Q: The target is large ribosomal subunit protein bL25 from Planctomycetota: MGHETPTIQVAVRERTGTRYAKRLRNSGRLPAVIYGGSGEPTHVSVDALEAVDHLRSGVHVMEVAVEGGSTDTCLVKELQFGYLGDDLVHIDFARVDLDQIVTVNVPVNLTGTAKGTKQDGAMLVVIRSEIEVRCMVKDIPSEITADITEMMEAITIGELALPDGVEALLDPEKHIAHIAIKAEEEVEETDAEALDVDIDETEPEVITEKTEEPQSGGESEG

The starting minibinder is: GLEELREEFKRRLKKIKSEQQRRLAAIEFRLYFNKLKERRGGGDDDEELERRLRELMRRAFRSQ

The two are predicted to dock like this:
Amino acid sequence: MGHETPTIQVAVRERTGTRYAKRLRNSGRLPAVIYGGSGEPTHVSVDALEAVDHLRSGVHVMEVAVEGGSTDTCLVKELQFGYLGDDLVHIDFARVDLDQIVTVNVPVNLTGTAKGTKQDGAMLVVIRSEIEVRCMVKDIPSEITADITEMMEAITIGELALPDGVEALLDPEKHIAHIAIKAEEEVEETDAEALDVDIDETEPEVITEKTEEPQSGGESEG
Amino acid sequence: GLEELREEFKRRLKKIKSEQQRRLAAIEFRLYFNKLKERRGGGDDDEELERRLRELMRRAFRSQ
């Protein structure tokens, strides 16, 4: 299966502005802009489900096909989320060439259960869920996977196995994740309650893996 | 049923560590779920929407 660069169909928008953009979103479409390169900026709309499906797959580069026009290779430069982070509001597409060198944030996928989290009260604290990398457009990875099974205290950017042609821009000594130990005696019990994640309200939180359930008086009920 | 899918999705969502990917997954699920709730009866469209939701969950975790 050749899933190198997906194609997404977009329609030119004649009307812009907050009121019309809100109307678009209510009809299941997202406003977007295509800019950069030798072409002129173009305001377009895209089907929301189709766009999110591609973005969910970790796609950074798309072939953006304008109805009745041409197709451009575009980097997804920016995603705008709503106030609560529960909807996608706008997409910025930048026209690029495949051998162009760009800087992009790539998600870091931590796999395995760190040895350090097997202690009572230990929790994994993720400091960076994405890292900024430099590479050719064609070499952009959808994610960087790091196995943390042997991690006792922390994992750094320098310990990541980066694909060929991909260079991390941050200091290699910077941490991606570490293990924090809750003070068992008297403190940190309140912080352990922030583990619940709900579809309606997604918070950036520490994901804790324990052998037992949290000791809060409540369950995962929202 | 739809409620079983919603609860399973909530469990899998907690395992996604990237904040952006979590937001996108939640958004996609909400869009499909709302479409399914707006349907009046159990037609072929309802089965397709449910199938898409199940596929979404499979892709979110790279099935083993």
């Amino acid at each position: 299966m050749g899933h190198e660069t997906p194609t997404i169909q977009v329609a030119v928008r004649e009307r812009t502005g907050t009121r019309y953009a809100k109307r678009l979103r209510n009809s299941g479409r997202l406003p977007a802009v295509i800019y950069g390169g030798s072409g002129e900026p173009t305001h377009v709309s895209v089907d929301a489900l189709e766009a999110v499906d591609h973005l969910r797959s970790g796609v950074h580069v798309m072939e953006v096909a304008v109805e009745g026009g041409s197709t451009d290779t575009c980097l997804v430069k920016e995603l705008q989320f709503g106030y609560l982070g529960d909807d996608l509001v706008h997409i910025d597409f930048a026209r690029v060439d495949l051998d162009q060198i760009v800087t992009v944030n790539v998600p870091v996928n931590l796999t395995g259960t760190a040895k350090g989290t097997k202690q009572d009260g230990a929790m994994l604290v993720v400091i960076r869920s994405e890292i900024e990398v430099r590479c050719m457009v064609k070499d952009i990875p959808s994610e960087i996977t790091a196995d943390i099974t042997e991690m006792m205290e922390a994992i750094t950017i320098g310990e990541l196995a980066l694909p060929d042609g991909v260079e991390a821009l941050l200091d290699p000594e910077k941490h991606i994740a570490h293990i924090a130990i809750k003070a068992e005696e008297e403190v940190e019990e309140t912080d352990a309650e922030a583990l619940d994640v709900d579809i309606d309200e997604t918070e950036p939180e520490v994901i804790t893996e324990k052998t037992e359930e949290p000791q809060s008086g409540g369950e995962s009920e929202g | 049923g739809l409620e079983e899918l919603r609860e399973e999705f909530k469990r899998r969502l907690k395992k996604i560590k990237s904040e952006q990917q979590r937001r996108l997954a939640a958004i996609e699920f909400r869009l499909y779920f709302n479409k399914l709730k707006e349907r009046r009866g159990g037609g072929d469209d309802d089965e397709e929407l449910e199938r898409r939701l199940r596929e979404l969950m499979r892709r979110a975790f790279r099935s083993q």

Where do they meet?

A: The binder's second helix lies across target residues L49, V52, L55, F81 and L88, a hydrophobic patch bordered by charged D53, R56, D86 and D87. Every structure and binding outcome here is computed, not measured.

Q: Does K17→T, in the loop before that helix, improve the fit?

A: Yes, predicted binding improves, and T17 enters the working design. Lysine rests against target L110, whereas threonine only grazes target V108 and S129. The binder shifts and its L24 reaches target L79, so the shorter side chain may help it settle.

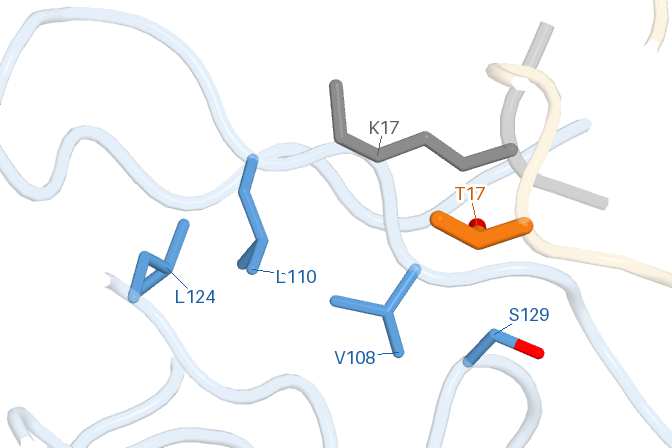
K17→T near target V108, L110, L124 and S129, with the old side chain gray, the new orange and target residues blue. These views use one predicted model apiece and draw its polar contacts as dashes; the discussion ignores those that don't recur across predictions.

Q: After Y32→L in the second helix, does the binder attach better?

A: No, it is predicted to attach about as before, so tyrosine stays. Either side chain covers target L49, suggesting the ring is dispensable. A shift also brings binder L56 against target R56.

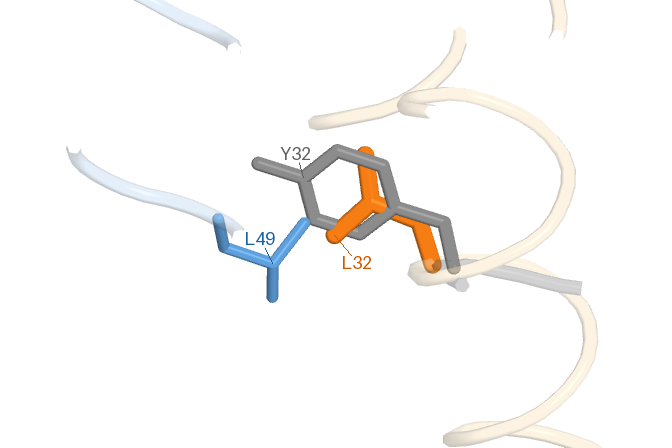
Y32→L beside target L49.

Q: What do I16→W in the loop and R52→H in the third helix do to the complex's strength?

A: They weaken it greatly in the prediction. I16 brushes target R56, while tryptophan finds no lasting partner, nor does either residue at binder position 52. The binder moves and its I27 meets target V52, but the contacts don't explain so large a loss.

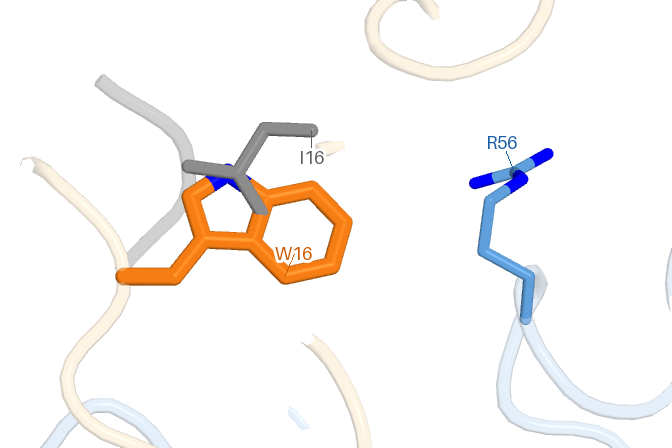
I16→W beside target R56.

Q: Do L13→Y in the first helix and R62→G in the tail improve complementarity?

A: No, modelled binding worsens. Tyrosine reaches target L195, and glycine removes a positive charge near target R56. However, the binder shifts and its R59 loses a salt bridge to target D53, which may outweigh both.

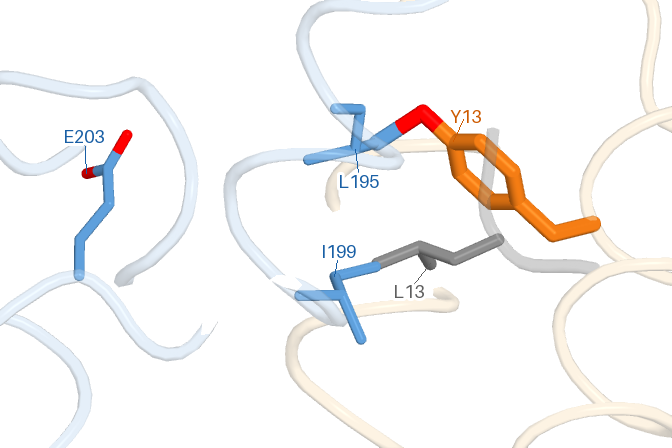
L13→Y with target L195, I199 and E203.

Q: Is attachment better with L56→F in the third helix and S63→N in the tail?

A: Yes, it is predicted to be better, and both join the working design. Neither leucine nor phenylalanine holds a steady target contact in this step, and asparagine loses serine's light touch on target N109. The pose changes, but the contacts give no clear reason for the gain, and neither change can be credited alone.

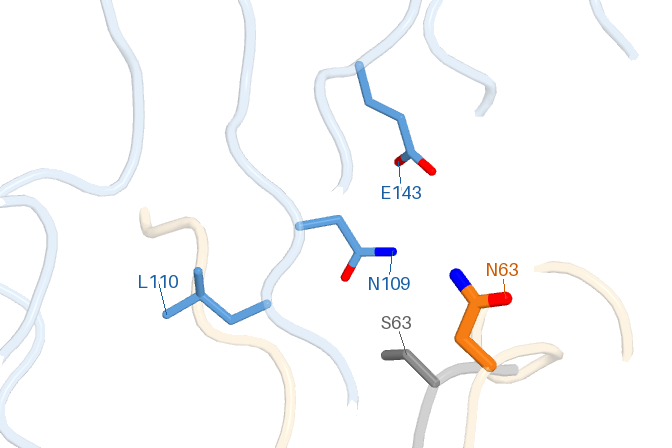
S63→N near target N109, L110 and E143.

Q: What does R6→W in the first helix do to the complex?

A: It is expected to weaken it. Arginine forms salt bridges with target D196 and D200 and leans on I199. Tryptophan keeps none of this, although binder Q21 shifts against target R56. A neutral ring probably suits this acidic stretch poorly.

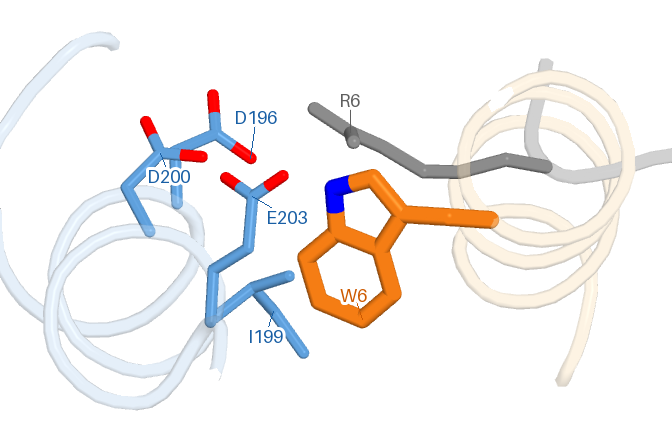
R6→W with target D196, I199, D200 and E203.

Q: Do K10→R in the first helix and I27→A in the second improve the fit?

A: No, predicted binding worsens. Arginine drops lysine's salt bridge to target D196. Isoleucine nestles among target F81, D86, D87 and L88, of which little alanine reaches only D87. Binder A26 moves against target D86, but binder R30 loses its hydrogen bond to that residue's backbone. Either change could be responsible.

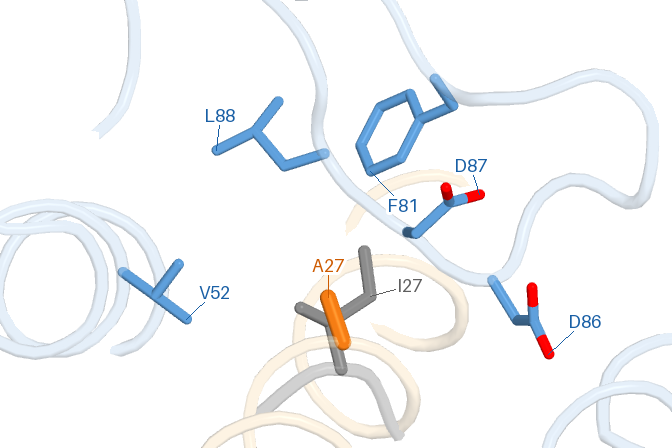
I27→A among target V52, F81, D86, D87 and L88.

Q: Does the binder hold on better after R30→Y in the second helix and N63→K in the tail?

A: No, the prediction is about as before, and neither is kept. Tyrosine gives up arginine's salt bridges to target D86 and D87 and its hydrogen bond to the D86 backbone. Lysine pairs with target E143 in a shifted pose, so loss and gain may cancel.

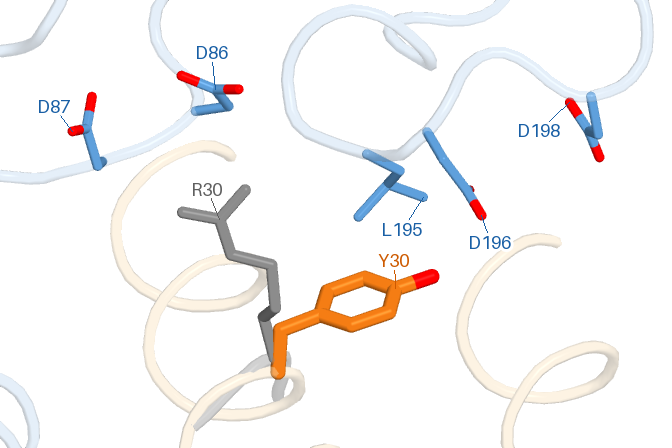
R30→Y with target D86, D87, L195, D196 and D198.

Q: How do I27→N and R52→I affect the complex's strength?

A: They lower its predicted strength. Asparagine trades isoleucine's packing for hydrogen bonds to the backbone of target D86 and L88, while binder R30 loses its own bond to the D86 backbone. Binder position 52 still has no steady partner. Polar bonds seem a poor substitute for nonpolar bulk at 27.

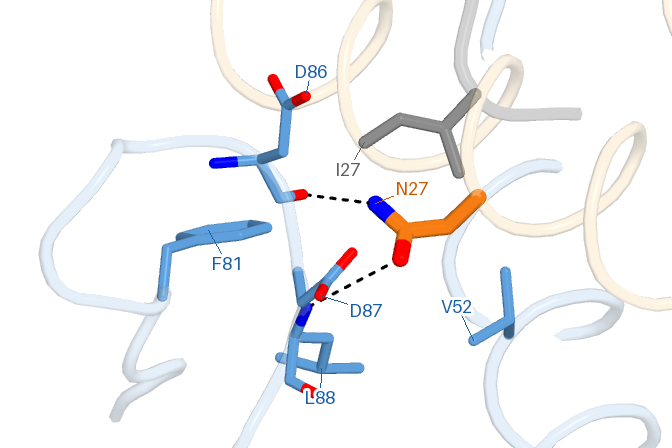
I27→N among target V52, F81, D86, D87 and L88.

Q: Do E19→K and Q20→M, early in the second helix, improve complementarity?

A: No, computed binding is essentially unchanged, so the working design stands. E19's backbone hydrogen bond to target S129 fades to a light touch. Methionine keeps glutamine's contact with target F81 but not L79 or E130. Binder T17 loses target V126, while binder K35 gains target L49, perhaps compensating in part.

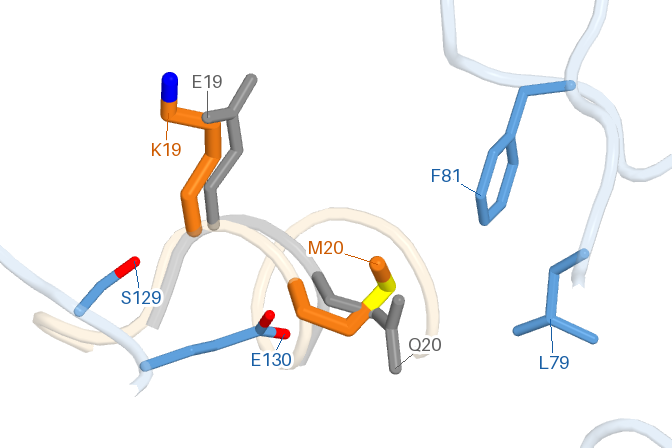
Q20→M and E19→K with target L79, F81, S129 and E130.

Q: With R6→N and T17→N, does the binder attach better?

A: No, it is predicted to attach less well. N6 loses arginine's hold on target D196, I199 and D200, and N17 keeps target V126 but releases L110. Binder E19 and Q20 also lose target S129 and L79, respectively. As with tryptophan, removing the charge at position 6 may contribute.

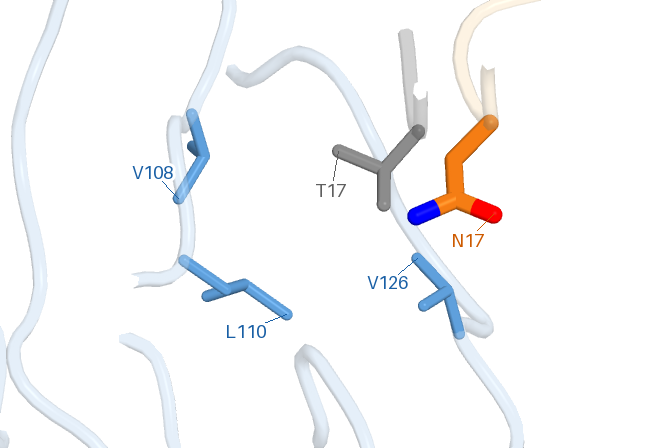
T17→N near target V108, L110 and V126.

Q: What do R23→M and I27→K, both in the second helix, do to the complex?

A: They weaken it sharply in the model. Methionine stays on target F81 and exchanges G85 for D86. Lysine forms a salt bridge with target D87 and both touches and hydrogen-bonds to L88, but loses isoleucine's contact with F81. A charge may be costly in this partly nonpolar niche, though methionine could share the blame.

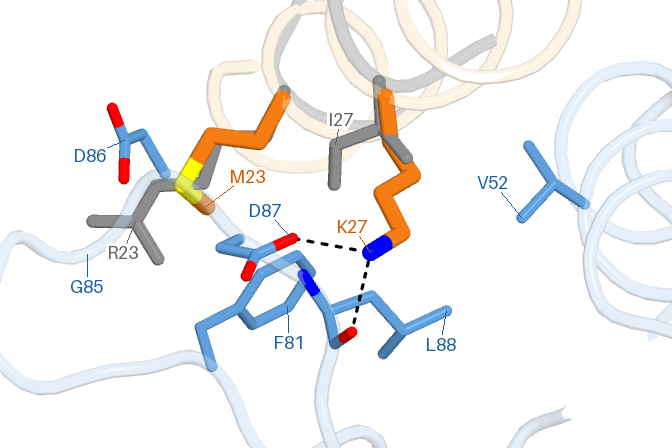
I27→K and R23→M with target V52, F81, G85, D86, D87 and L88.

Q: Does L24→K in the same helix improve the fit?

A: No, predicted binding is far worse. Leucine sits among target L55, R56, L79 and F81, and with lysine the binder cannot be placed reliably. The likely problem is burying a positive charge among hydrophobic groups and beside an arginine.

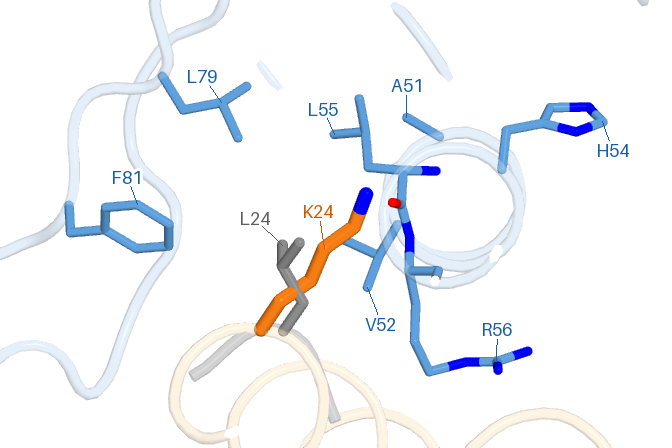
L24→K laid onto the working design's pose, with target A51, V52, H54, L55, R56, L79 and F81.

Q: Is attachment better after S18→V in the loop together with R23→M?

A: No, it is expected to be much poorer. Serine touches target P107 and arginine lies along target F81 and G85, but the variant has no dependable pose to compare. Both steps containing R23→M fare very badly, which casts suspicion on it without isolating it.

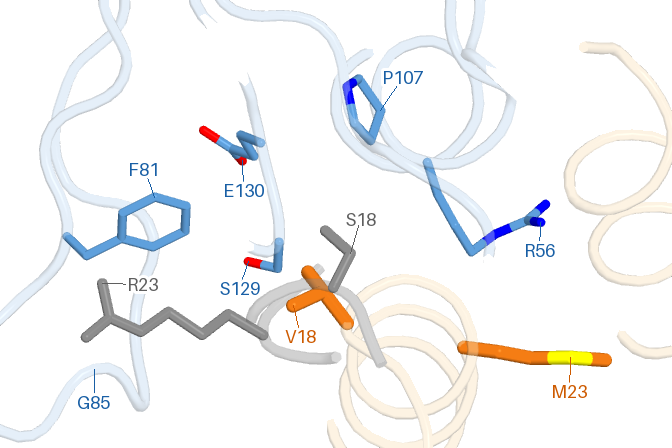
S18→V and R23→M laid onto the working design's pose, with target R56, F81, G85, P107, S129 and E130.

Q: What does L13→I do to the complex's strength?

A: Nothing notable in the prediction, and leucine stays. Neither isomer steadily engages the target from this spot in the first helix, so there is presumably little to gain or lose.

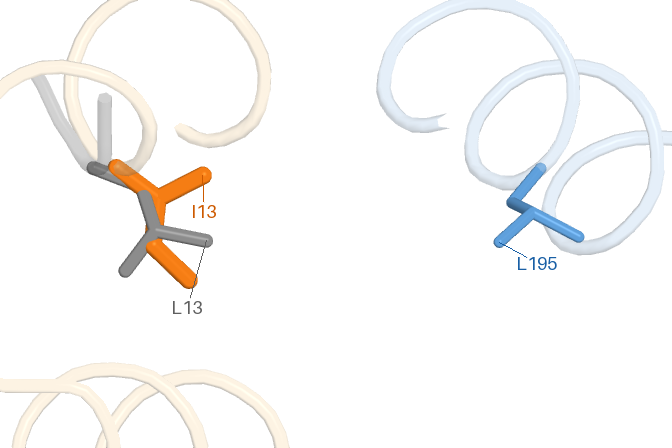
L13→I near target L195.

Q: Do R6→K and Y32→L together improve complementarity?

A: Yes, predicted binding improves, and both enter the working design. Leucine keeps tyrosine's contact with target L49. Lysine retains the positive charge but loses arginine's salt bridges, only skimming target I199 and D200, and binder Q20 leaves target L79. These contacts don't account for the gain. Y32→L alone makes little difference in an earlier background, which hints at lysine without proving its role.

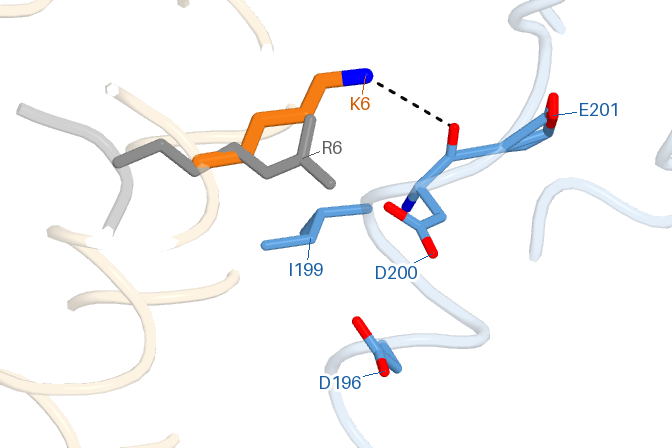
R6→K with target D196, I199, D200 and E201.

Q: Does the binder attach better with E3→D in the first helix and R59→S in the third?

A: No, modelled attachment is weaker. The changes relieve like-charge encounters with target D200 and R56, respectively, and serine hydrogen-bonds to that arginine. But R59's salt bridge to target D53 disappears, and it may be worth more than those benefits.

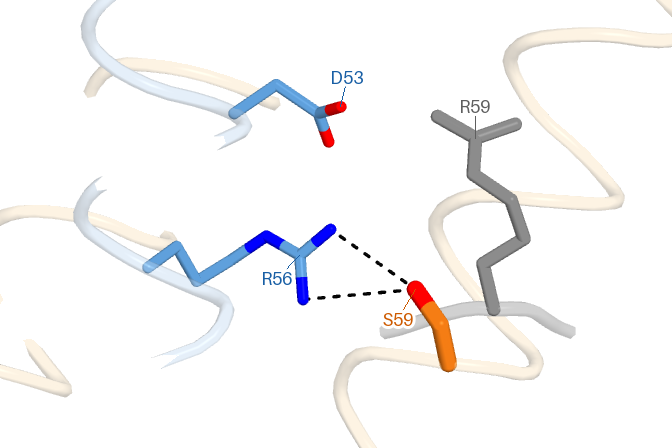
R59→S beside target D53 and R56.

Q: Which design ranks best overall?

A: The one carrying R6→K, K17→T, Y32→L, L56→F and S63→N. Its interface is confidently modelled, with binder F56 now against target R56, and it is predicted to bind far better than the start: GLEELKEEFKRRLKKITSEQQRRLAAIEFRLLFNKLKERRGGGDDDEELERRLREFMRRAFRNQ

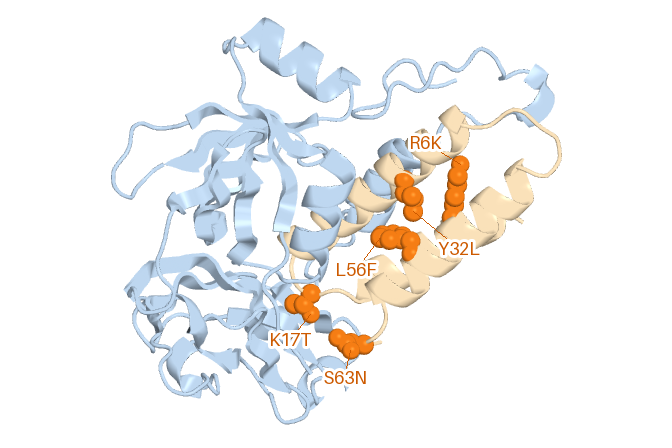
The whole final complex, with the target pale blue, the binder pale orange and side chains that differ from the start as orange spheres.

Q: What does this target want from a binder?

A: The predictions favor a helix with a hydrophobic face: binder L24 against target L55 and F81, binder I27 among target V52, F81 and L88, and binder L31 and L32 over target L49. Around that face they favor arginines, with binder R23 along target F81, R30 by target D86 and D87, and R59 paired with target D53, although R30 can be replaced without net loss alongside N63→K. Compact threonine suits binder position 17, and positive side chains at 6 and 10 appear to suit the target's acidic D196 and D200.

They argue most directly against lysine at 24 and tryptophan at 6. Paired changes also caution against a small, polar or charged residue at 27, methionine at 23, and losing the salt bridge at 59.